# Side-chain requirements of a nanobody against an Achromobacter DUF1488 protein

The target was a DUF1488 domain-containing protein from Achromobacter, or possibly one domain of it. The site comprised a strand and the loop following it, one face of a helix, and a short strand near the C-terminus.

Target sequence: MGAWPQRHIDGFEVECQVIRLDTGMLAIEVAVCRRVAGEFERRWSLPRFVTFEDPGTARRHAELVLSGIVSVDEATGEPRYGIL

Starting nanobody: QVQLVETGGGLVQPGGSLRLSCAASGFTVSSSYMGWARQVPGKGLEWVSYIFPEGFTFYQSSVKGRFTISRDNAKSTVYLQMNSLKPEDTAVYYCARADSSSYFYSGGEGPVYWGQGTQVTVSS

Predicted complex (target, then binder):
Amino acid sequence: MGAWPQRHIDGFEVECQVIRLDTGMLAIEVAVCRRVAGEFERRWSLPRFVTFEDPGTARRHAELVLSGIVSVDEATGEPRYGIL
Amino acid sequence: QVQLVETGGGLVQPGGSLRLSCAASGFTVSSSYMGWARQVPGKGLEWVSYIFPEGFTFYQSSVKGRFTISRDNAKSTVYLQMNSLKPEDTAVYYCARADSSSYFYSGGEGPVYWGQGTQVTVSS
Repeated sequence: MGAWPQRHIDGFEVECQVIRLDTGMLAIEVAVCRRVAGEFERRWSLPRFVTFEDPGTARRHAELVLSGIVSVDEATGEPRYGIL
Repeated sequence: QVQLVETGGGLVQPGGSLRLSCAASGFTVSSSYMGWARQVPGKGLEWVSYIFPEGFTFYQSSVKGRFTISRDNAKSTVYLQMNSLKPEDTAVYYCARADSSSYFYSGGEGPVYWGQGTQVTVSS
């Protein structure tokens, strides 16, 4: 059940999640899990000035972020962004 | 010492254009998330646009198609080209720098750094 936008990239499951900050504003984190190896999980935040009041707006932005990921570093799980 | 200095604000008529510049020092611009936020009178601070270290860009829906963020790494400068300006774009515009990294395995993220702001006024 995909509550958040997700893709399979370079052997990883990548999901862009909306989280709630202590301020009550919403932010986006990119969760990266290795599908084959089991219990690998890393989380990468967007810049903290990028926040949202509305969950729908945050979800639409999460979809854009996910679409911009072109690869995942095999050693670290770090997502790489761009058209390259 | 991280410093961000915005210039290029001013008074412009609706439909006009301005180009904001953010001169950065004390860090490598191409290794940071760089962005612009604005504070409209009577409202809180809202992000406008940002650019990833890789060069990937995002825009707030209200400015997409009208504003363009770019950078010149050799000059350590980030730009915001603002076209088709509307009265609603009237605000103080701030340059922002953030280094976001993995924080679940490698430690925390760095702070957000802000410039002093530059006033943009769109009025007849």

All structures and outcomes were computed, not measured, with each effect judged by comparing predicted interfaces. Numbering is sequential along each chain and follows no antibody scheme. Every mutation was made in the nanobody, on the best design so far, termed the parent.

## 1. Ser100 to Ala and Phe104 to Asp

In CDR3, Ser100 had no steady target contact and Phe104 only grazed target Arg43. Mutating both left predicted binding essentially unchanged, and the starting design remained the parent. Ala100 also lacked a steady contact and Asp104 still grazed Arg43, suggesting that both positions were peripheral.

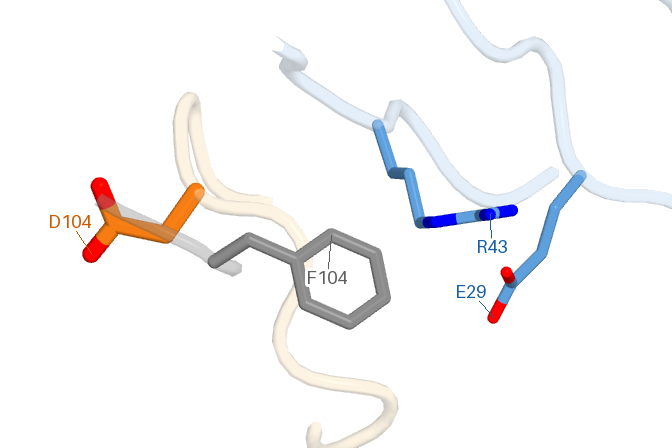
Phe104 to Asp beside target Arg43 and Glu29, with the old side chain gray, the new one orange and target residues blue. Here and below, any dashes link polar atoms that lie close in one sampled model; the discussion ignores those that don't recur across predictions.

## 2. Ser32 to Asp, Glu54 to Asn, Tyr103 to Asp and Glu109 to Asp

Ser32 had no steady contact, while Glu54 lay against target Tyr81 and hydrogen-bonded to its backbone. Tyr103 hydrogen-bonded to target Glu29, and Glu109 made a hydrogen bond to target Ser45 and a salt bridge to Arg48. Predicted binding was stronger, and all four mutations passed into the new parent.

Asp32 made no steady contact, Asn54 kept only the hydrogen bond, Asp103 brushed target Arg42 and Trp44, and Asp109 rested on Ser45. Nanobody Gly108 gained a backbone-to-backbone hydrogen bond with Arg48. This may have offset the lost side-chain bonds, but no single mutation could be credited.

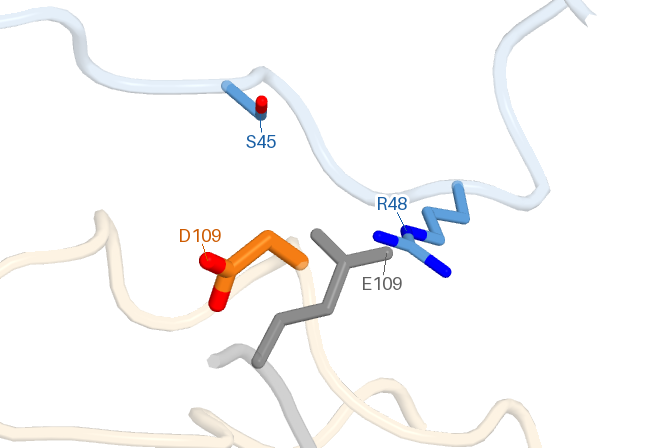
Glu109 to Asp beside target Ser45 and Arg48.

## 3. Phe58 to Asn and Val112 to Glu

Phe58 in CDR2 covered His61, Leu64 and Val65 on the target helix, and Val112 in CDR3 lay against target Arg48 and Phe49. The pair of mutations made predicted binding much weaker, and the parent was retained. The nanobody could not be placed reliably, plausibly because polar groups had entered two largely hydrophobic contacts.

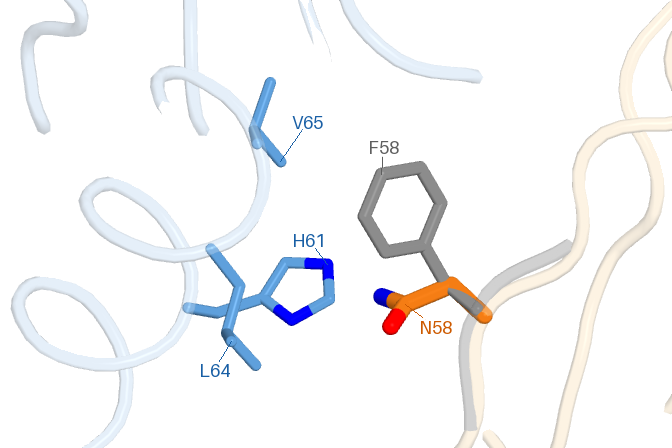
Phe58 to Asn, superimposed on the parent's pose, with target His61, Leu64 and Val65.

## 4. Tyr33 to Ile and Gly108 to Phe

Tyr33 in CDR1 rested on target Pro47, while Gly108 paired its backbone with that of target Arg48. Predicted binding was far weaker, and neither mutation was kept. No dependable binding geometry emerged. A bulky ring may have obstructed the close backbone approach that glycine allowed, although Ile33 could also have contributed.

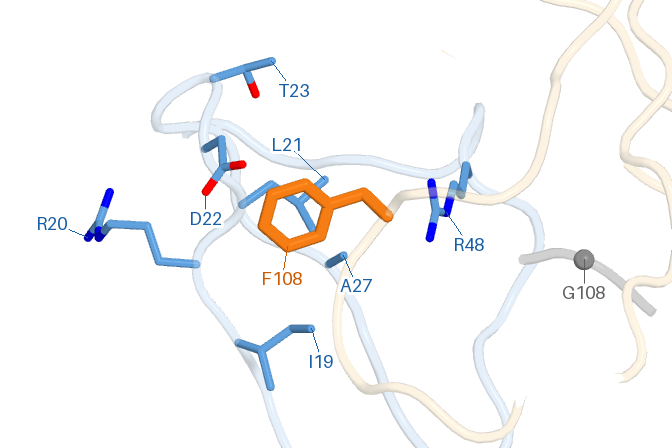
Gly108 to Phe, superimposed on the parent's pose, with target residues including Leu21, Ala27 and Arg48.

## 5. Tyr33 to Asn

Tyr33, on target Pro47, was next mutated alone. Predicted binding was comparable to that of the parent, which stayed in place. Asn33 still met Pro47, now joined by nanobody Phe52, and a backbone hydrogen bond from Gly110 to target Arg48 replaced that from Gly108. The aromatic ring at position 33 therefore appeared dispensable.

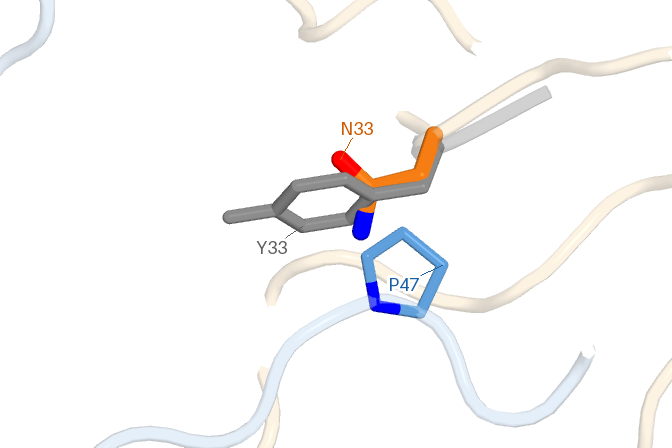
Tyr33 to Asn beside target Pro47.

## 6. Phe52 to Ala, Asp103 to Tyr, Ser106 to Met and Asp109 to Asn

Nanobody Phe52, Ser106 and Asp109 lay against target Tyr81, Trp44 and Ser45, respectively, and Asp103 skimmed target Arg42 and Trp44. This design was set aside with much weaker predicted binding.

Ala52 scarcely reached Tyr81, and Tyr103 and Met106 had no steady contacts. Asn109 engaged target Arg48 through packing and a backbone hydrogen bond, but Gly108 lost its own bond there. Reduced packing against the two target aromatics was a plausible cause, though the mutations were not separated.

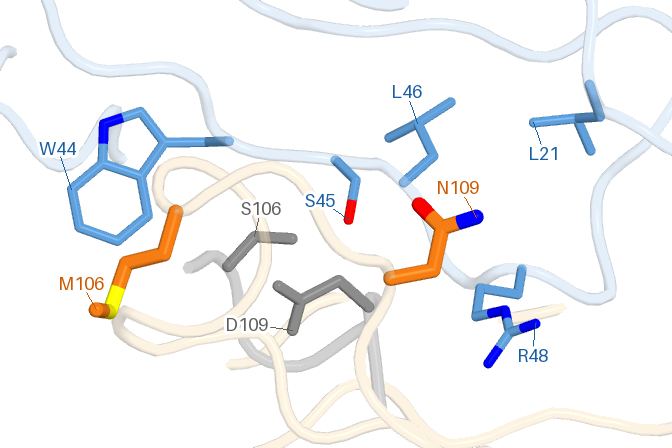
Asp109 to Asn and Ser106 to Met, with target residues including Trp44, Ser45 and Arg48.

## 7. Asp99 to Gly and Phe104 to Asp

Within CDR3, Asp99 had no steady contact, and Phe104 in this parent leaned on target Arg42. The mutations made no appreciable difference to predicted binding and were not adopted. Gly99 found no steady partner and Asp104 only brushed Arg42, again suggesting that the ring at position 104 contributed little.

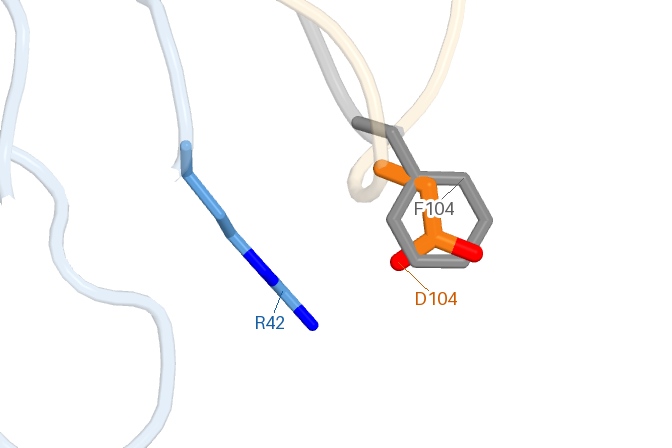
Phe104 to Asp beside target Arg42.

## 8. Tyr33 to Met

Methionine replaced the Tyr33 ring that rested on target Pro47. Predicted binding became weaker, so tyrosine was retained. Met33 still touched Pro47, and nanobody Ser102 and Asp103 gained hydrogen bonds to target Glu78 and Tyr81. However, nanobody Tyr50, Ala98 and Phe104 lost their respective contacts with target Pro47, Phe49 and Arg42. Since asparagine had been tolerated, disturbed packing among neighbours was a likelier explanation than loss of the ring.

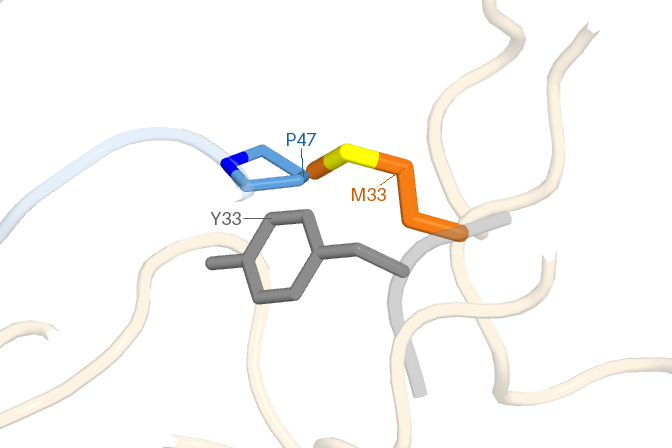
Tyr33 to Met beside target Pro47.

## 9. Tyr33 to Val, Gly35 to Thr, Asp109 to Ser and Val112 to Tyr

In CDR1, Tyr33 met target Pro47 and Gly35 grazed target Phe49. In CDR3, Asp109 met target Ser45, and Val112 met Arg48 and Phe49. Much weaker predicted binding followed, and the parent stood. The complex could not be modelled with confidence. Larger residues at positions 35 and 112 may have crowded Phe49, but any of the four mutations could have contributed.

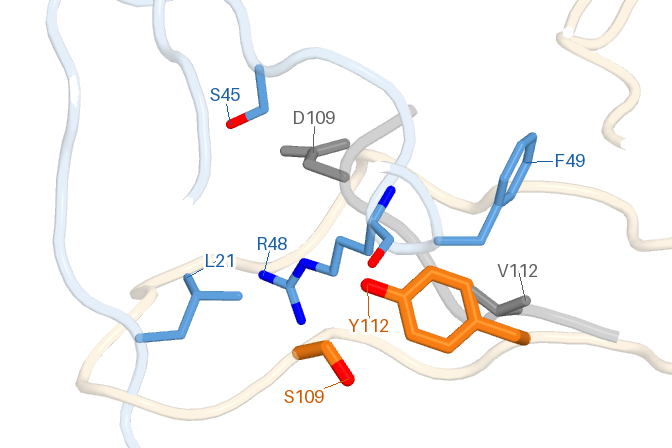
Val112 to Tyr and Asp109 to Ser, superimposed on the parent's pose, with target Leu21, Ser45, Arg48 and Phe49.

## 10. Val112 to Lys

Val112, seated against target Arg48 and Phe49, was mutated alone to lysine. Predicted binding was far weaker, and valine was kept. Lys112 made no steady contact, and the backbone bond between nanobody Gly108 and Arg48 disappeared. A long, positively charged side chain was probably ill suited to a space bounded by an arginine and an aromatic ring.

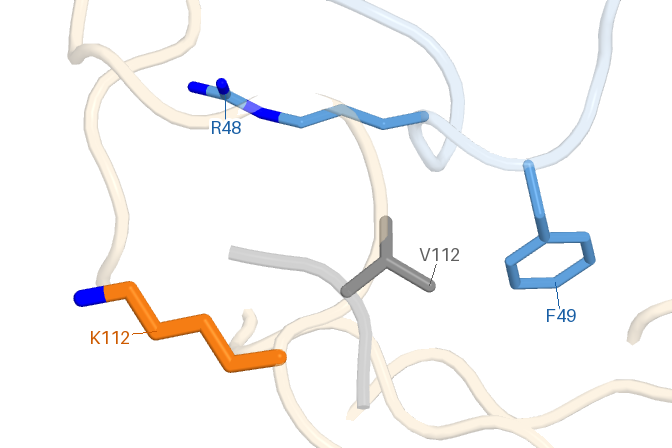
Val112 to Lys beside target Arg48 and Phe49.

## 11. Val112 to Thr

Threonine preserved the shape of Val112, which touched target Arg48 and Phe49, but exchanged a methyl group for a hydroxyl. This too gave much weaker predicted binding and was rejected. Thr112 retained only the Phe49 contact, and nanobody Gly108 again lost its bond to Arg48. Together with the lysine result, this implied that the position needed nonpolar surface, perhaps also to support the nearby backbone pairing.

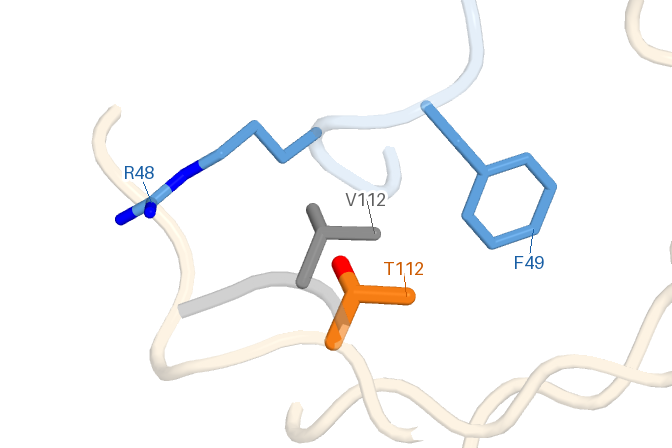
Val112 to Thr beside target Arg48 and Phe49.

## 12. Tyr50 to Asn and Ser106 to Leu

Tyr50 in CDR2 nestled among target Pro47, Phe49, Val50 and His61, hydrogen-bonding to the histidine, while Ser106 lay on target Trp44. With both replaced, predicted binding was much weaker, and the parent was unchanged. No reliable pose was obtained. Asparagine was probably too small to fill the space left by tyrosine, although its effect could not be separated from that of Leu106.

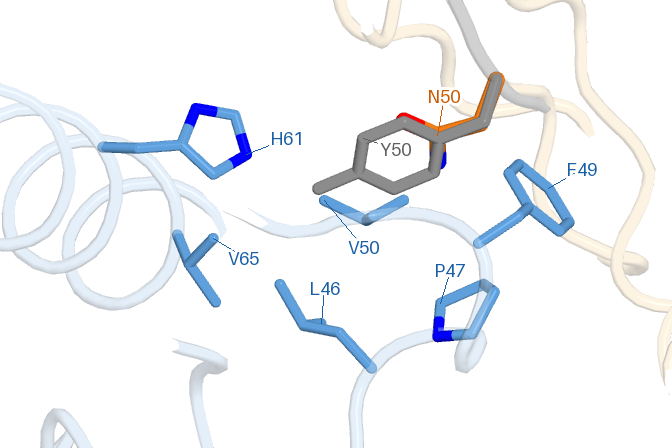
Tyr50 to Asn, superimposed on the parent's pose, with target residues including Pro47, Phe49, Val50 and His61.

## 13. Asn54 to Glu and Asp99 to Pro

Asn54 in CDR2 hydrogen-bonded to the backbone of target Tyr81, and Asp99 had no steady contact. The mutations produced stronger predicted binding, and this design became the parent.

Glu54, the starting residue restored, kept the hydrogen bond and again lay against Tyr81. Pro99 made no steady contact, but nearby Ser101 gained a hydrogen bond to target Glu78, while Ala98 and Phe104 lost their packing against target Phe49 and Arg42. The longer reach of glutamate, a stiffening of CDR3 by proline, or both may have been responsible.

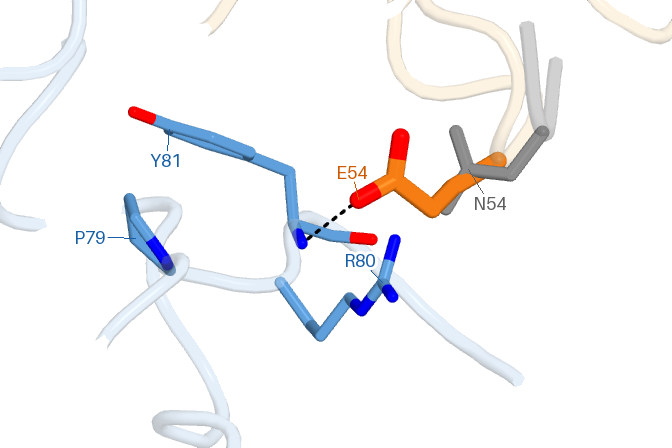
Asn54 to Glu beside target Pro79, Arg80 and Tyr81.

## 14. Glu54 to Leu and Ser102 to Asp

Glu54 engaged target Tyr81 through both packing and a hydrogen bond, whereas Ser102 had no steady partner. Predicted binding was weaker than for the parent, which was retained. Leu54 made no lasting contact, and Asp102 only skimmed target Arg42. The inability of the leucine side chain to hydrogen-bond offered a likely reason, though Asp102 could not be excluded.

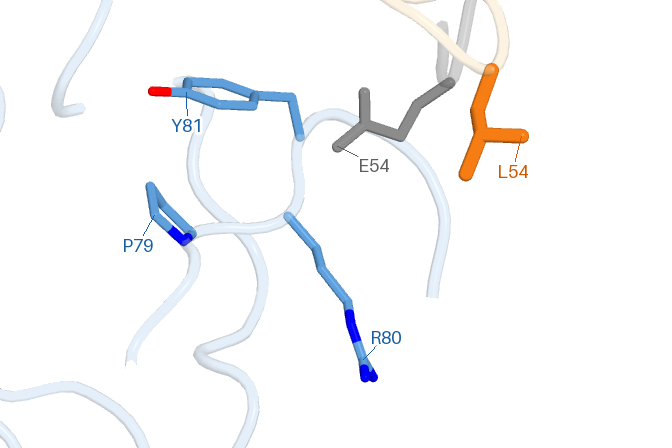
Glu54 to Leu beside target Pro79, Arg80 and Tyr81.

## 15. Gly107 to Asp

Gly107 in CDR3 made only glancing contact with target Trp44 and Ser45. Aspartate here made predicted binding much weaker and was not carried forward. Asp107 formed a backbone hydrogen bond to Ser45, but nanobody Ser106 lost its contacts with target Arg42 and Trp44, and Ser101 its bond to Glu78. The small size or flexibility of glycine had probably allowed the surrounding loop to settle against the target.

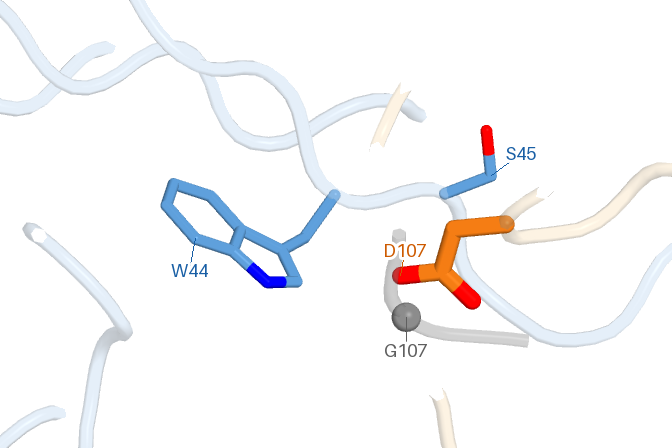
Gly107 to Asp with target Trp44 and Ser45, the parent superimposed on the new pose.

## 16. Ser106 to Tyr

In this parent, Ser106 hydrogen-bonded to target Arg42, lay on Trp44 and paired its backbone with that of Ser45. Predicted binding stayed about level, and serine was retained. Tyr106 preserved the backbone pairing and rested against both Arg42 and Trp44, so added packing may have balanced the lost hydrogen bond.

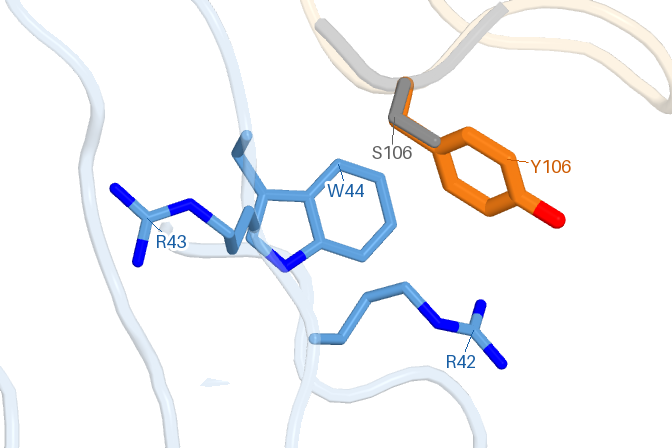
Ser106 to Tyr beside target Arg42, Arg43 and Trp44.

## 17. Ser106 to Asp

The same serine, in contact with target Arg42, Trp44 and Ser45, was mutated to aspartate. The result was weaker predicted binding, leaving the parent in place. Asp106 merely grazed target Glu41 and Arg43, and nanobody Gly108 lost its backbone pairing with Ser45 and Arg48, although it formed a different hydrogen bond to Ser45. A carboxylate may have been poorly accommodated against Trp44, displacing the loop from the strand.

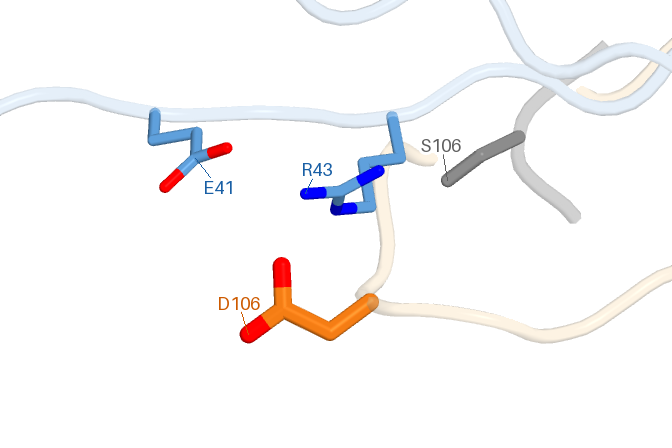
Ser106 to Asp with target Glu41 and Arg43, the parent superimposed on the new pose.

## 18. Phe58 to Leu

Phe58 spanned His61, Leu64 and Val65 on the target helix. With leucine, predicted binding was stronger, and the mutation was kept. Leu58 lay against His61 and Val65 but no longer Leu64. The contacts alone did not explain the gain, although a smaller hydrophobic side chain may have fitted the helix more comfortably.

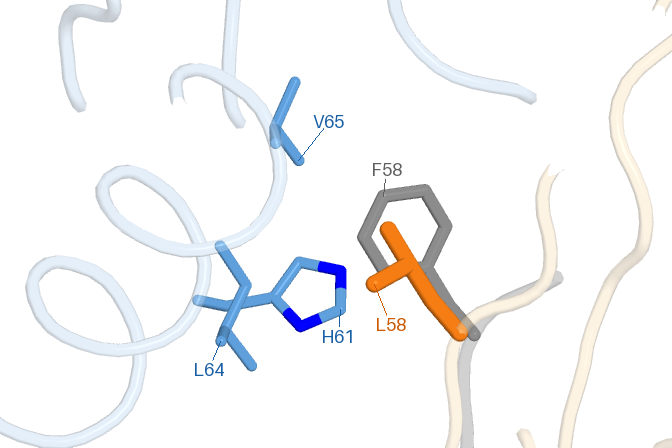
Phe58 to Leu beside target His61, Leu64 and Val65.

## Requirements of the site

Design 18 was the best overall, with a confidently modelled interface and much stronger predicted binding than the starting nanobody. It carried Ser32 to Asp, Phe58 to Leu, Asp99 to Pro, Tyr103 to Asp and Glu109 to Asp.

Final nanobody: QVQLVETGGGLVQPGGSLRLSCAASGFTVSSDYMGWARQVPGKGLEWVSYIFPEGFTLYQSSVKGRFTISRDNAKSTVYLQMNSLKPEDTAVYYCARAPSSSDFYSGGDGPVYWGQGTQVTVSS

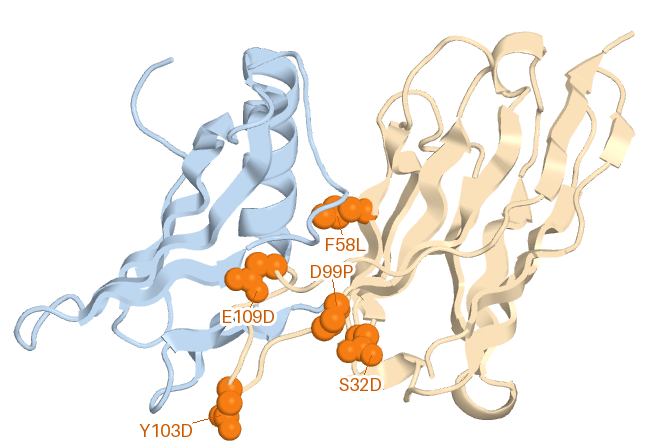
The whole final complex, with the target pale blue, the nanobody pale orange and side chains that differ from the start as orange spheres.

The predictions favored a largely hydrophobic enclosure around target Phe49, formed by nanobody Trp47, Tyr50, Ala96, Val112 and Trp114. Only Val112 was varied alone, and it appeared to need a compact, nonpolar side chain. In CDR2, they favored leucine over phenylalanine at position 58 against the helix. Less certainly, because the mutations came in groups, they favored aromatic residues at positions 50 and 52 and a side chain at 54 able to hydrogen-bond to the backbone of target Tyr81.

In CDR3, the predictions favored backbone pairing with target Ser45 and Arg48, supported by serine or tyrosine at position 106 and glycine at 107 and probably 108. Positions 100 and 104 appeared permissive, and position 33 in CDR1 accepted tyrosine or asparagine. The choices they most clearly disfavored were lysine or threonine at 112 and aspartate at 107, followed by aspartate at 106 and methionine at 33.